# Shaping an antibody against dihydrofolate reductase

Dihydrofolate reductase is the enzyme that reduces dihydrofolate to tetrahydrofolate. The site considered here is a patch of helices and loops that mixes hydrophobic side chains, positive charges and exposed backbone. The binder is an antibody Fv, made of a heavy variable domain (VH) and a light one (VL). All structures and binding changes here are computed, not measured in the lab.

Target sequence: MIPQEKTIIAAMTADRVIGKDGTIPWHIPEDLKLFKRLTLNNTVIMGRRTFESIGNPLPQRHNIVVSQSLSPQEHFDIVPNISEAIALAEQHLKPIFFIGGACIYDEALPLVDRLVISWIKGKFEGDTYFPEVDFTEWVVQGRRMYDQFEHVMYRRRTAADSKNPLNQKRT

Starting design: VH: QVQLVESGGGLVQPGGSLRLSCAASGLTLRNYYMNWVRQAPGKGLEWVSVISVEGKTYYADSVKGRFTISRHNSKNTLYLEMNSLRPEDTAVYYCARLNRYLLFSMDVWGQGTTVTVSS VL: DIQLTQSPSSLSASVGDRVTITCQASQDKIDNLNWYQQKPGKAPKLLIYDESYRMTGVPSRFSASGSGTDFTFTISSLQPEDIATYYCQHVDESPLLGVTFGGGTKVEIK

Folding the sequences together gives this model.
């Protein structure tokens, strides 16, 4: 049995700001279009506050909300913890995306195969942060520069990677 | 469960003023771009104004300088202050949530409040 | 600024008929066009966002497509509850400056 790929998808500043006052503090429509394109028809796992910030189940995706306080509702699934979210998601045989917030990212980080990060240009005040990442454990698979952000795809480093020269990458 | 409720409409003479309110429940207004959209009797929808999450405001040319959009985060309420009202401002006024995660579509609407500007 | 022209302005059709509404943009720079249903005496309801993506819970008889300046909204088999005025809409995303609605298409059952 081949497990579904697990990805964290996030947008953050260089100092890891992901939110302020329960929402993202920037206006970057192009990043939101990439987010839709990457997650469409797949499974998205999020925490309660992220679900409330988004404000609707994301159309044409399998929406799973991690919460111990929300009642079951139509059009999305509610589970009490991330382990149950993953177990439910794997029944659908689709790629799995962890879409926030900070607690979900922290719990997902040891479990995922890939990071897809939009590195937001500029300075923004924040009260919510992405967990610290040891980027020596990750290999850049691709990147693209946009006007307001750099979009970078990472995969987790393997033993074979640790023996290669690293002239292709900088932190 | 998610609801927007407008109030403050009524009959007013040309040149007069009104303040519309939009109370939100089941959602936190601060998380969203919030709009006013109006519909004159028998006519189509006309966008009036938006306030962004950052608090920036934008207005249709037809109301610029006369209308002011604002919000009060602790009351979870959106406002439209309308001054120097004209007969052509007669409409049903809706508040609407603009959702960035749905590519700036308007996914939640209030029921509307009626403003009549007449001598 | 982009203007949206809907056609027809009104139509009358029978239950079960296929209904097609068009929305034409004044410029070919639209990459996020939305469709709303407004039933008589009610507030508008978002049906389709970003040209073709149905909102969760919207019946599959509603569909939309298009690109560039020409966009189409279709009801594959008209039902009595579909009596409404339908609007297309564009939002200027960068910077967020404003919203443009089409003039609307009133759909009635004959």
């Amino acid at each position: 049995m081949i497990p579904q790929e697990k990805t964290i998808i996030a947008a953050m500043t260089a100092d890891r700001v992901i939110g302020k006052d329960g929402t993202i503090p920037w206006h970057i429509p192009e990043d939101l279009k990439l987010f839709k394109r990457l997650t469409l028809n797949n499974t998205v796992i999020m925490g309660r506050r992220t679900f409330e910030s988004i404000g609707n189940p994301l159309p044409q995706r399998h929406n799973i909300v991690v919460s111990q306080s929300l009642s079951p509702q139509e059009h999305f699934d509610i589970v009490p913890n991330i382990s149950e979210a993953i177990a439910l998601a794997e029944q659908h045989l689709k790629p799995i995306f962890f879409i926030g917030g900070a607690c979900i990212y922290d719990e997902a980080l040891p479990l995922v195969d890939r990071l897809v990060i939009s590195w937001i240009k500029g300075k923004f005040e924040g009260d919510t942060y992405f967990p610290e990442v040891d980027f020596t454990e990750w290999v850049v698979q691709g990147r693209r520069m946009y006007d307001q952000f750099e979009h970078v795809m990472y995969r987790r480093r393997t033993a074979a990677d640790s023996k290669n020269p690293l002239n292709q990458k900088r932190t | 469960q998610v609801q927007l409720v407008e109030s403050g409409g009524g009959l007013v003479q040309p040149g007069g003023s009104l303040r519309l309110s939009c109370a939100a429940s089941g959602l936190t207004l601060r998380n969203y771009y919030m709009n006013w959209v109006r519909q004159a009797p028998g006519k189509g929808l006309e966008w009036v104004s938006v306030i962004s999450v950052e608090g920036k405001t934008y207005y249709a040319d037809s109301v610029k300088g006369r209308f002011t959009i604002s919000r009060h985060n602790s009351k979870n309420t959106l406002y439209l202050e309308m001054n120097s009202l004209r007969p052509e401002d007669t409409a049903v006024y809706y508040c609407a949530r603009l959702n960035r995660y749905l590519l700036f579509s308007m996914d939640v609407w209030g029921q509307g409040t009626t403003v009549t500007v007449s001598s | 600024d982009i203007q949206l022209t809907q056609s027809p302005s009104s139509l009358s059709a029978s239950v079960g008929d296929r209904v097609t509404i068009t929305c034409q943009a004044s410029q070919d720079k639209i990459d996020n066009l939305n469709w709303y249903q407004q039933k008589p005496g009610k507030a508008p309801k978002l049906l389709i966002y970003d040209e073709s993506y149905r909102m969760t819970g919207v019946p599959s008889r509603f569909s939309a497509s298009g690109s560039g300046t020409d966009f189409t909204f279709t009801i594959s088999s008209l039902q009595p509850e579909d009596i409404a005025t339908y609007y297309c809409q564009h939002v200027d995303e960068s910077p967020l400056l404003g919203v443009t609605f089409g003039g609307g298409t009133k759909v009635e059952i004959k």

Numbering runs sequentially along each chain and follows no antibody scheme. Binder residues carry a VH or VL label, and residues without one belong to the target.

In the starting model, CDR-H3 lies across the target's L32 and I54 and hydrogen bonds to the neighboring loops. Both antibody chains meet H27, while VL faces K33, K36 and P59. Each trial mutates the best design so far and is compared with it.

## CDR-L3 and the CDR-H3 core

Trial 1 makes VL S94Y, at a CDR-L3 serine with no steady hold on the target. Computationally, the variant binds comparably to the starting design. The tyrosine rests against P29, but that contact seems to add little here, and the mutation is not kept.

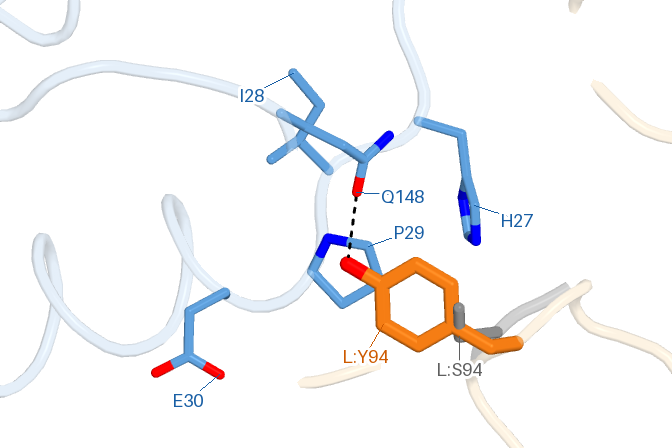
VL S94Y near target H27, P29 and E30, with the old side chain in gray, the new one in orange and target residues in blue. Each close-up shows one of several predicted models, with close polar atoms joined by dashes; a bond that most other predictions lack is treated as absent in the text.

Trial 2 makes VH D107F, replacing a CDR-H3 aspartate that hydrogen bonds to N56. With this mutation, engagement with the target is predicted to be severely impaired. The complex cannot be modelled with confidence, so the new contacts are unknown. One plausible cause is that phenylalanine adds bulk and cannot form the hydrogen bond.

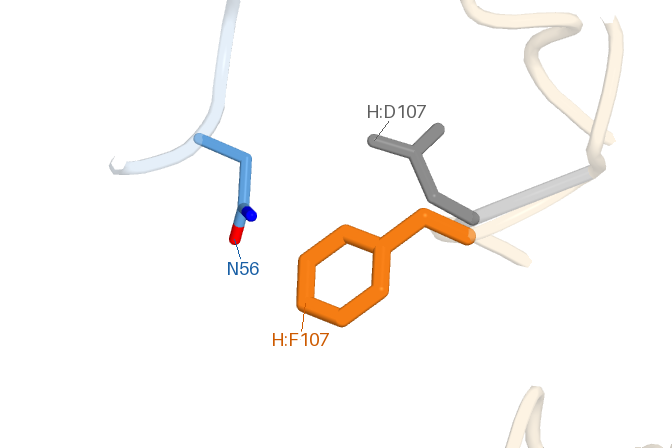
VH D107F with target N56.

Trial 3 combines VH L103F + VL R54K. The CDR-H3 leucine lies against L32, K33 and K36, while the CDR-L2 arginine only grazes P59 and Q60. Relative to the best design so far, the pair is predicted to bind worse.

Both new residues keep the old partners, but their surroundings change. VL D50 gains a salt bridge to K33, for example, while CDR-H1 loses packing on T23 and hydrogen bonds to H27 and the S53 backbone. The larger ring may nudge VH out of register, though the two mutations cannot be separated.

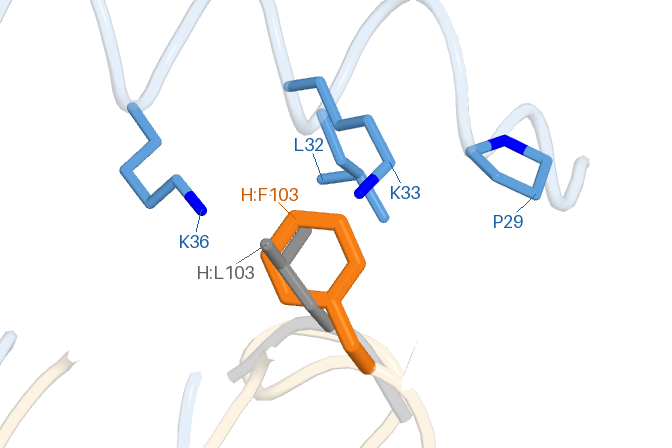
VH L103F among target P29, L32, K33 and K36.

## Around the target's H27 and K36

Trial 4 makes VH R100S + VL L96P. The CDR-H3 arginine hydrogen bonds to T23 and the backbone of I24 and W26, and also leans on I24. The CDR-L3 leucine touches H27. In silico, the pair should lower affinity sharply.

The serine merely brushes L32, the proline makes no lasting contact, and the antibody shifts, losing other contacts with T23, H27 and P29. Serine is probably too short to reach the loop that arginine held, and proline may also distort CDR-L3.

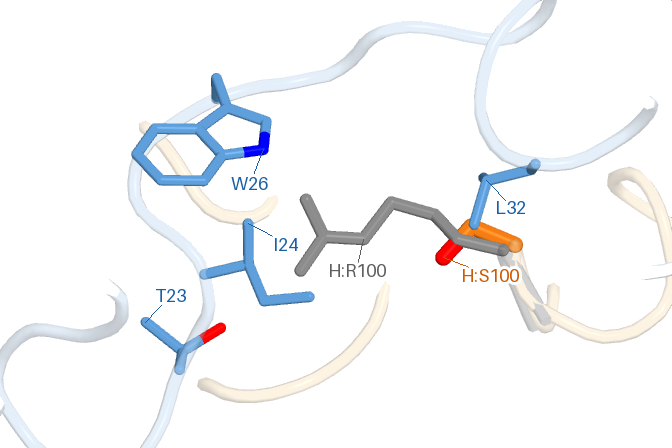
VH R100S with target T23, I24, W26 and L32.

Trial 5 makes VH Y33F + VL Y53W. The CDR-H1 tyrosine both hydrogen bonds to and presses against H27, and the CDR-L2 tyrosine lies on K36 and L40. Predicted affinity goes down steeply, and no reliable pose emerges. Both swaps keep an aromatic ring, but one removes a hydroxyl and the other needs more room. Either could be responsible.

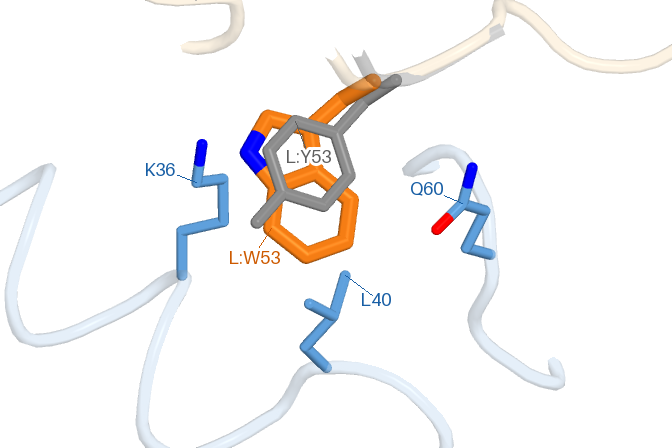
VL Y53W with target K36, L40 and Q60.

Trial 6 makes VL Y49D + VL L96D. The tyrosine, although a framework residue, contacts K36 and P59 and hydrogen bonds to R61. The leucine sits on H27. Computationally, this variant binds far less favorably than the best design so far, and its placement is uncertain. Even near lysine and arginine, a short acid may be a poor substitute for a large packing surface, since burying a charge means stripping away its water.

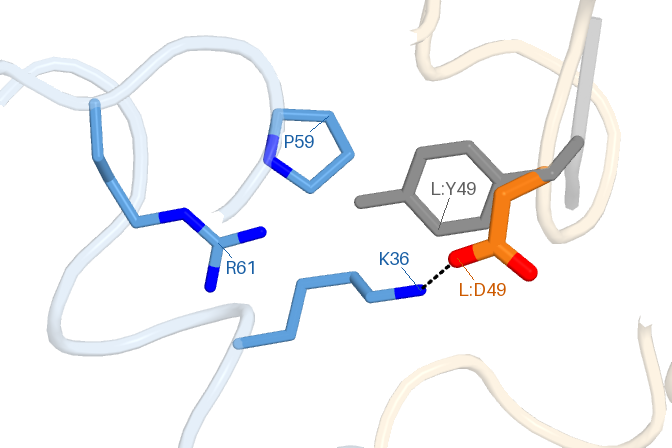
VL Y49D with target K36, P59 and R61.

Trial 7 makes VH Y32F + VH R100Y + VH F104E. The CDR-H1 tyrosine hydrogen bonds to the backbone of E52 and S53, the arginine holds the loop from T23 to W26, and the CDR-H3 phenylalanine covers H27, P29 and L32. If the binder takes on all three, its modelled engagement will likely be impaired.

Each replacement finds partners. VH F32 lies along S53 to G55, VH Y100 nestles among I24, H27, I28 and L32 and bonds to the I28 backbone, and VH E104 hydrogen bonds to H27. These apparently fail to make up for the original backbone bonds and the packing that VH L103 and VH F104 gave L32. The starting design remains the best so far.

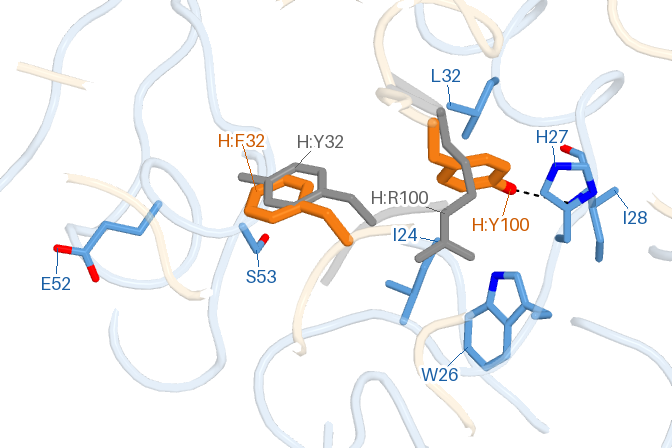
VH R100Y and VH Y32F with target I24, W26, H27, I28, L32, E52 and S53.

## The VL loops facing the target's K33

Trial 8 makes VL L33F, at a CDR-L1 leucine with no regular target contact. Relative to the best design so far, it is predicted to bind about the same and is set aside. The phenylalanine also stays off the target. The salt bridge from VL D31 to K33 disappears, which suggests that this pairing is dispensable.

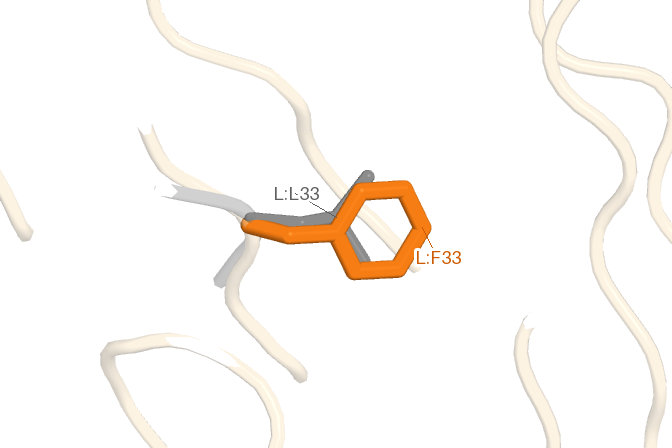
VL L33F, with no target residue close enough to be drawn.

Trial 9 makes VL E93I. This CDR-L3 glutamate forms a salt bridge with K33, touches P29 and uses its backbone to hydrogen bond to H27. In silico, the mutation should raise affinity, and it is carried forward.

Isoleucine gives up the salt bridge but keeps the other contacts, and VL D31 gains a backbone hydrogen bond to K33. A branched hydrocarbon probably suits the ring of P29 better, while an exposed salt bridge is often worth little because water competes for both charges.

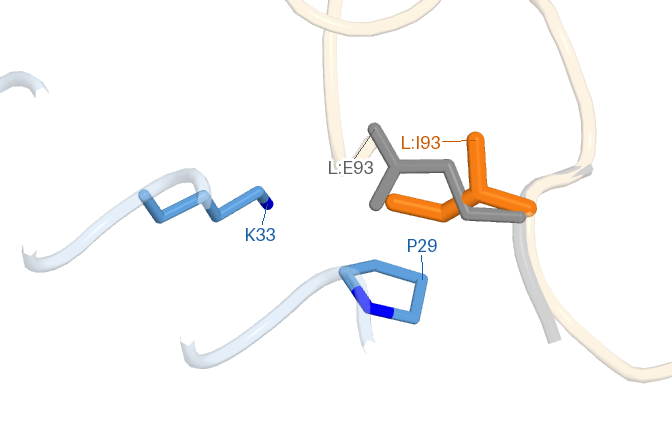
VL E93I with target P29 and K33.

Trial 10 makes VL D31E + VL R54W + VL L97Y. The aspartate bonds through its backbone to K33, the arginine skims P59 and Q60, and the CDR-L3 leucine just reaches H27. Predicted affinity drops a long way.

The glutamate keeps the backbone bond, the tryptophan settles on Q60, and the tyrosine finds no steady partner. VL Y49 also loses its contact with K36. These modest changes do not readily explain so large a loss.

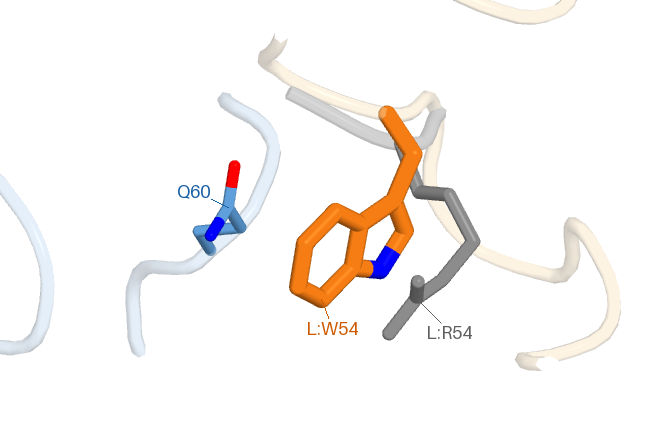
VL R54W with target Q60.

## CDR-H2 and the flanks of CDR-H3

Trial 11 makes VH V53T, at a CDR-H2 valine in glancing contact with T23. Computationally, it binds much like the best design so far and is not adopted. Threonine has no stable target contact, though VH R100 now touches L32. A swap of similar size at the rim probably disturbs little.

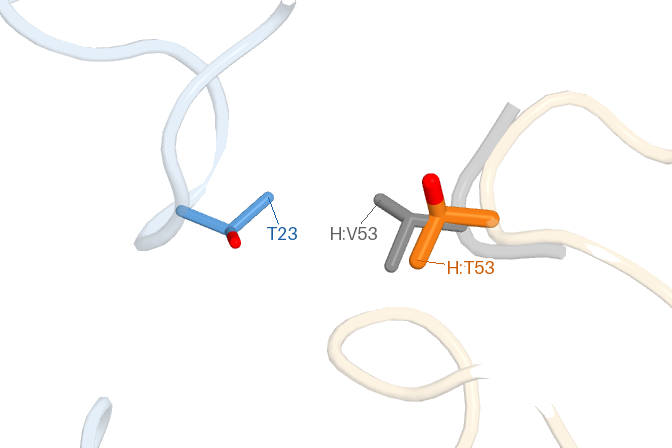
VH V53T with target T23.

Trial 12 makes VH M106E, at a CDR-H3 methionine with no persistent target contact. With this change, engagement is expected to be badly impaired, and the model yields no trustworthy pose. Residues at the base of CDR-H3 often pack between VH and VL, so a charge here may undermine the loop's support.

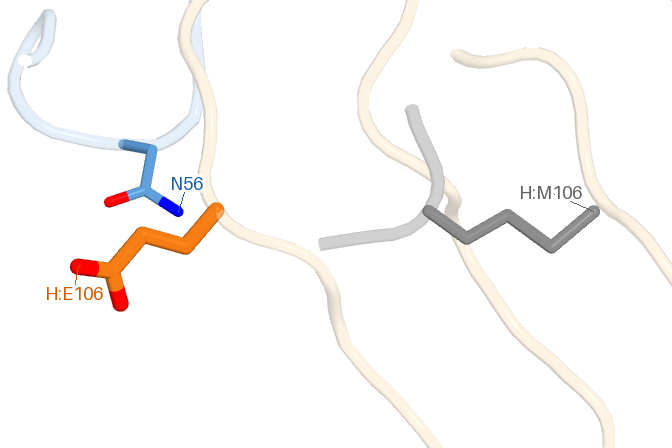
VH M106E near target N56, with the variant laid onto the earlier design's pose.

Trial 13 makes VH L102I, at a CDR-H3 leucine resting on N56 and P59. Relative to the best design so far, predicted binding is about the same, and the leucine stays. Isoleucine keeps P59 but lets go of N56, so that bit of packing seems to matter little.

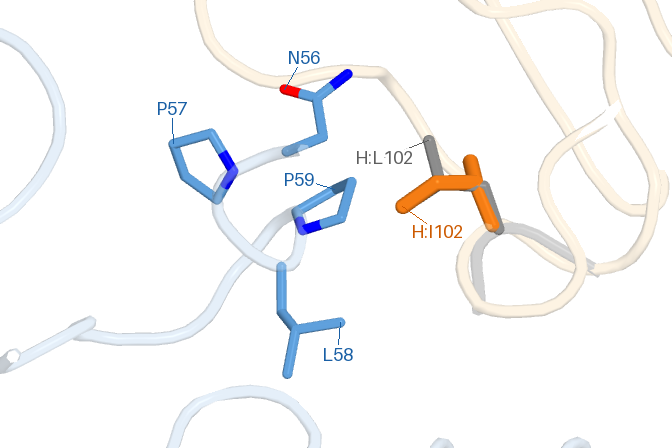
VH L102I beside target N56, P57, L58 and P59.

## The rim, from the target's Q60 to D21

Trial 14 makes VL Y53T + VL S94Y. In the best design so far, the CDR-L2 tyrosine lies against L40 and the serine only brushes H27. In silico, the pair should raise affinity greatly, and both mutations are carried forward.

The threonine hydrogen bonds to K36 and fits against K36 and Q60, while the new tyrosine meets P29. The backbone of VL R54 gains a hydrogen bond to Q60, and VH L103 leaves K36. A smaller polar residue may let CDR-L2 sit closer. VL S94Y alone changes little in trial 1, which points toward the threonine, but that trial lacks VL E93I and the mutations may cooperate.

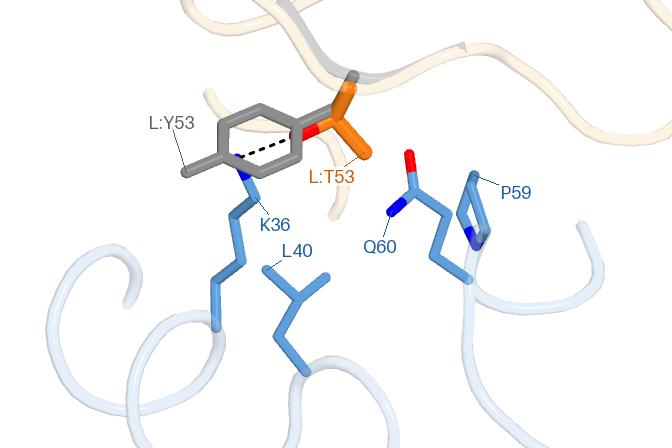
VL Y53T with target K36, L40, P59 and Q60.

Trial 15 makes VH N31R + VH S52W + VL V99S. The CDR-H1 asparagine at this stage only skims D21, G22 and T23. Neither the CDR-H2 serine nor the CDR-L3 valine has a steady target contact. Predicted affinity goes up, and all three are kept.

The arginine hydrogen bonds to the D21 backbone and lies along G22 and T23, the tryptophan reaches H27, and the new serine stays off the target. Elsewhere, VH Y101 gains F35, VH R100 trades its T23 bond for packing on L32, and VL D31 returns to a salt bridge with K33. Longer side chains plausibly span gaps at the rim, although no single mutation can take the credit.

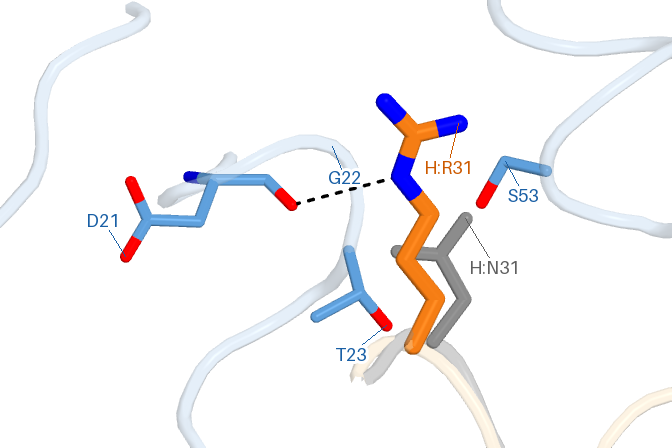
VH N31R with target D21, G22, T23 and S53.

## The whole interface

The best design overall carries VH N31R + VH S52W + VL Y53T + VL E93I + VL S94Y + VL V99S. It is predicted to bind far better than the starting design, and its interface is modelled with confidence. In this complex, VL I93 touches P29 and K33, and VL Y94 now rests on K33.

Final design: VH: QVQLVESGGGLVQPGGSLRLSCAASGLTLRRYYMNWVRQAPGKGLEWVSVIWVEGKTYYADSVKGRFTISRHNSKNTLYLEMNSLRPEDTAVYYCARLNRYLLFSMDVWGQGTTVTVSS VL: DIQLTQSPSSLSASVGDRVTITCQASQDKIDNLNWYQQKPGKAPKLLIYDESTRMTGVPSRFSASGSGTDFTFTISSLQPEDIATYYCQHVDIYPLLGSTFGGGTKVEIK

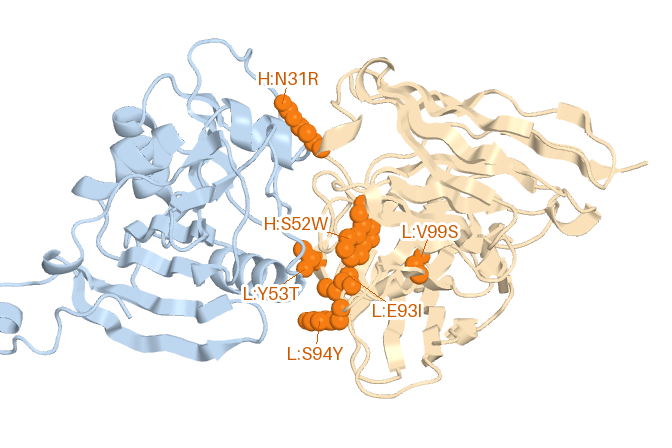
The whole final complex, with the target in pale blue, the binder in pale orange and the side chains that differ from the start as orange spheres.

The predictions favor a hydrophobic center ringed by hydrogen bonds, many of them to the target's backbone. VH Y101, VH L103 and VH F104 cover L32. Around them, VH Y32 offers a hydroxyl to E52 and S53, VH D107 bonds to N56, and the long side chains of VH R31 and VH R100 reach the loop from D21 to W26. The aromatic rings of VH Y33 and VH W52 meet H27.

On the VL side, they favor a hydrophobic residue at VL 93 against P29, a small hydrogen bonding residue at VL 53 beside K36, and the framework tyrosine at VL 49. Salt bridges to K33 appear optional.

They argue against a bulky hydrophobe at VH 107 and an acid at VH 106, even though the latter position makes no steady target contact. With less certainty, because the mutations come in combinations, they also discourage replacing VH R100, removing the hydroxyls of VH Y32 or VH Y33, enlarging VH 103 or VL 53, and putting acids where VH F104, VL Y49 or VL L96 offer packing surface.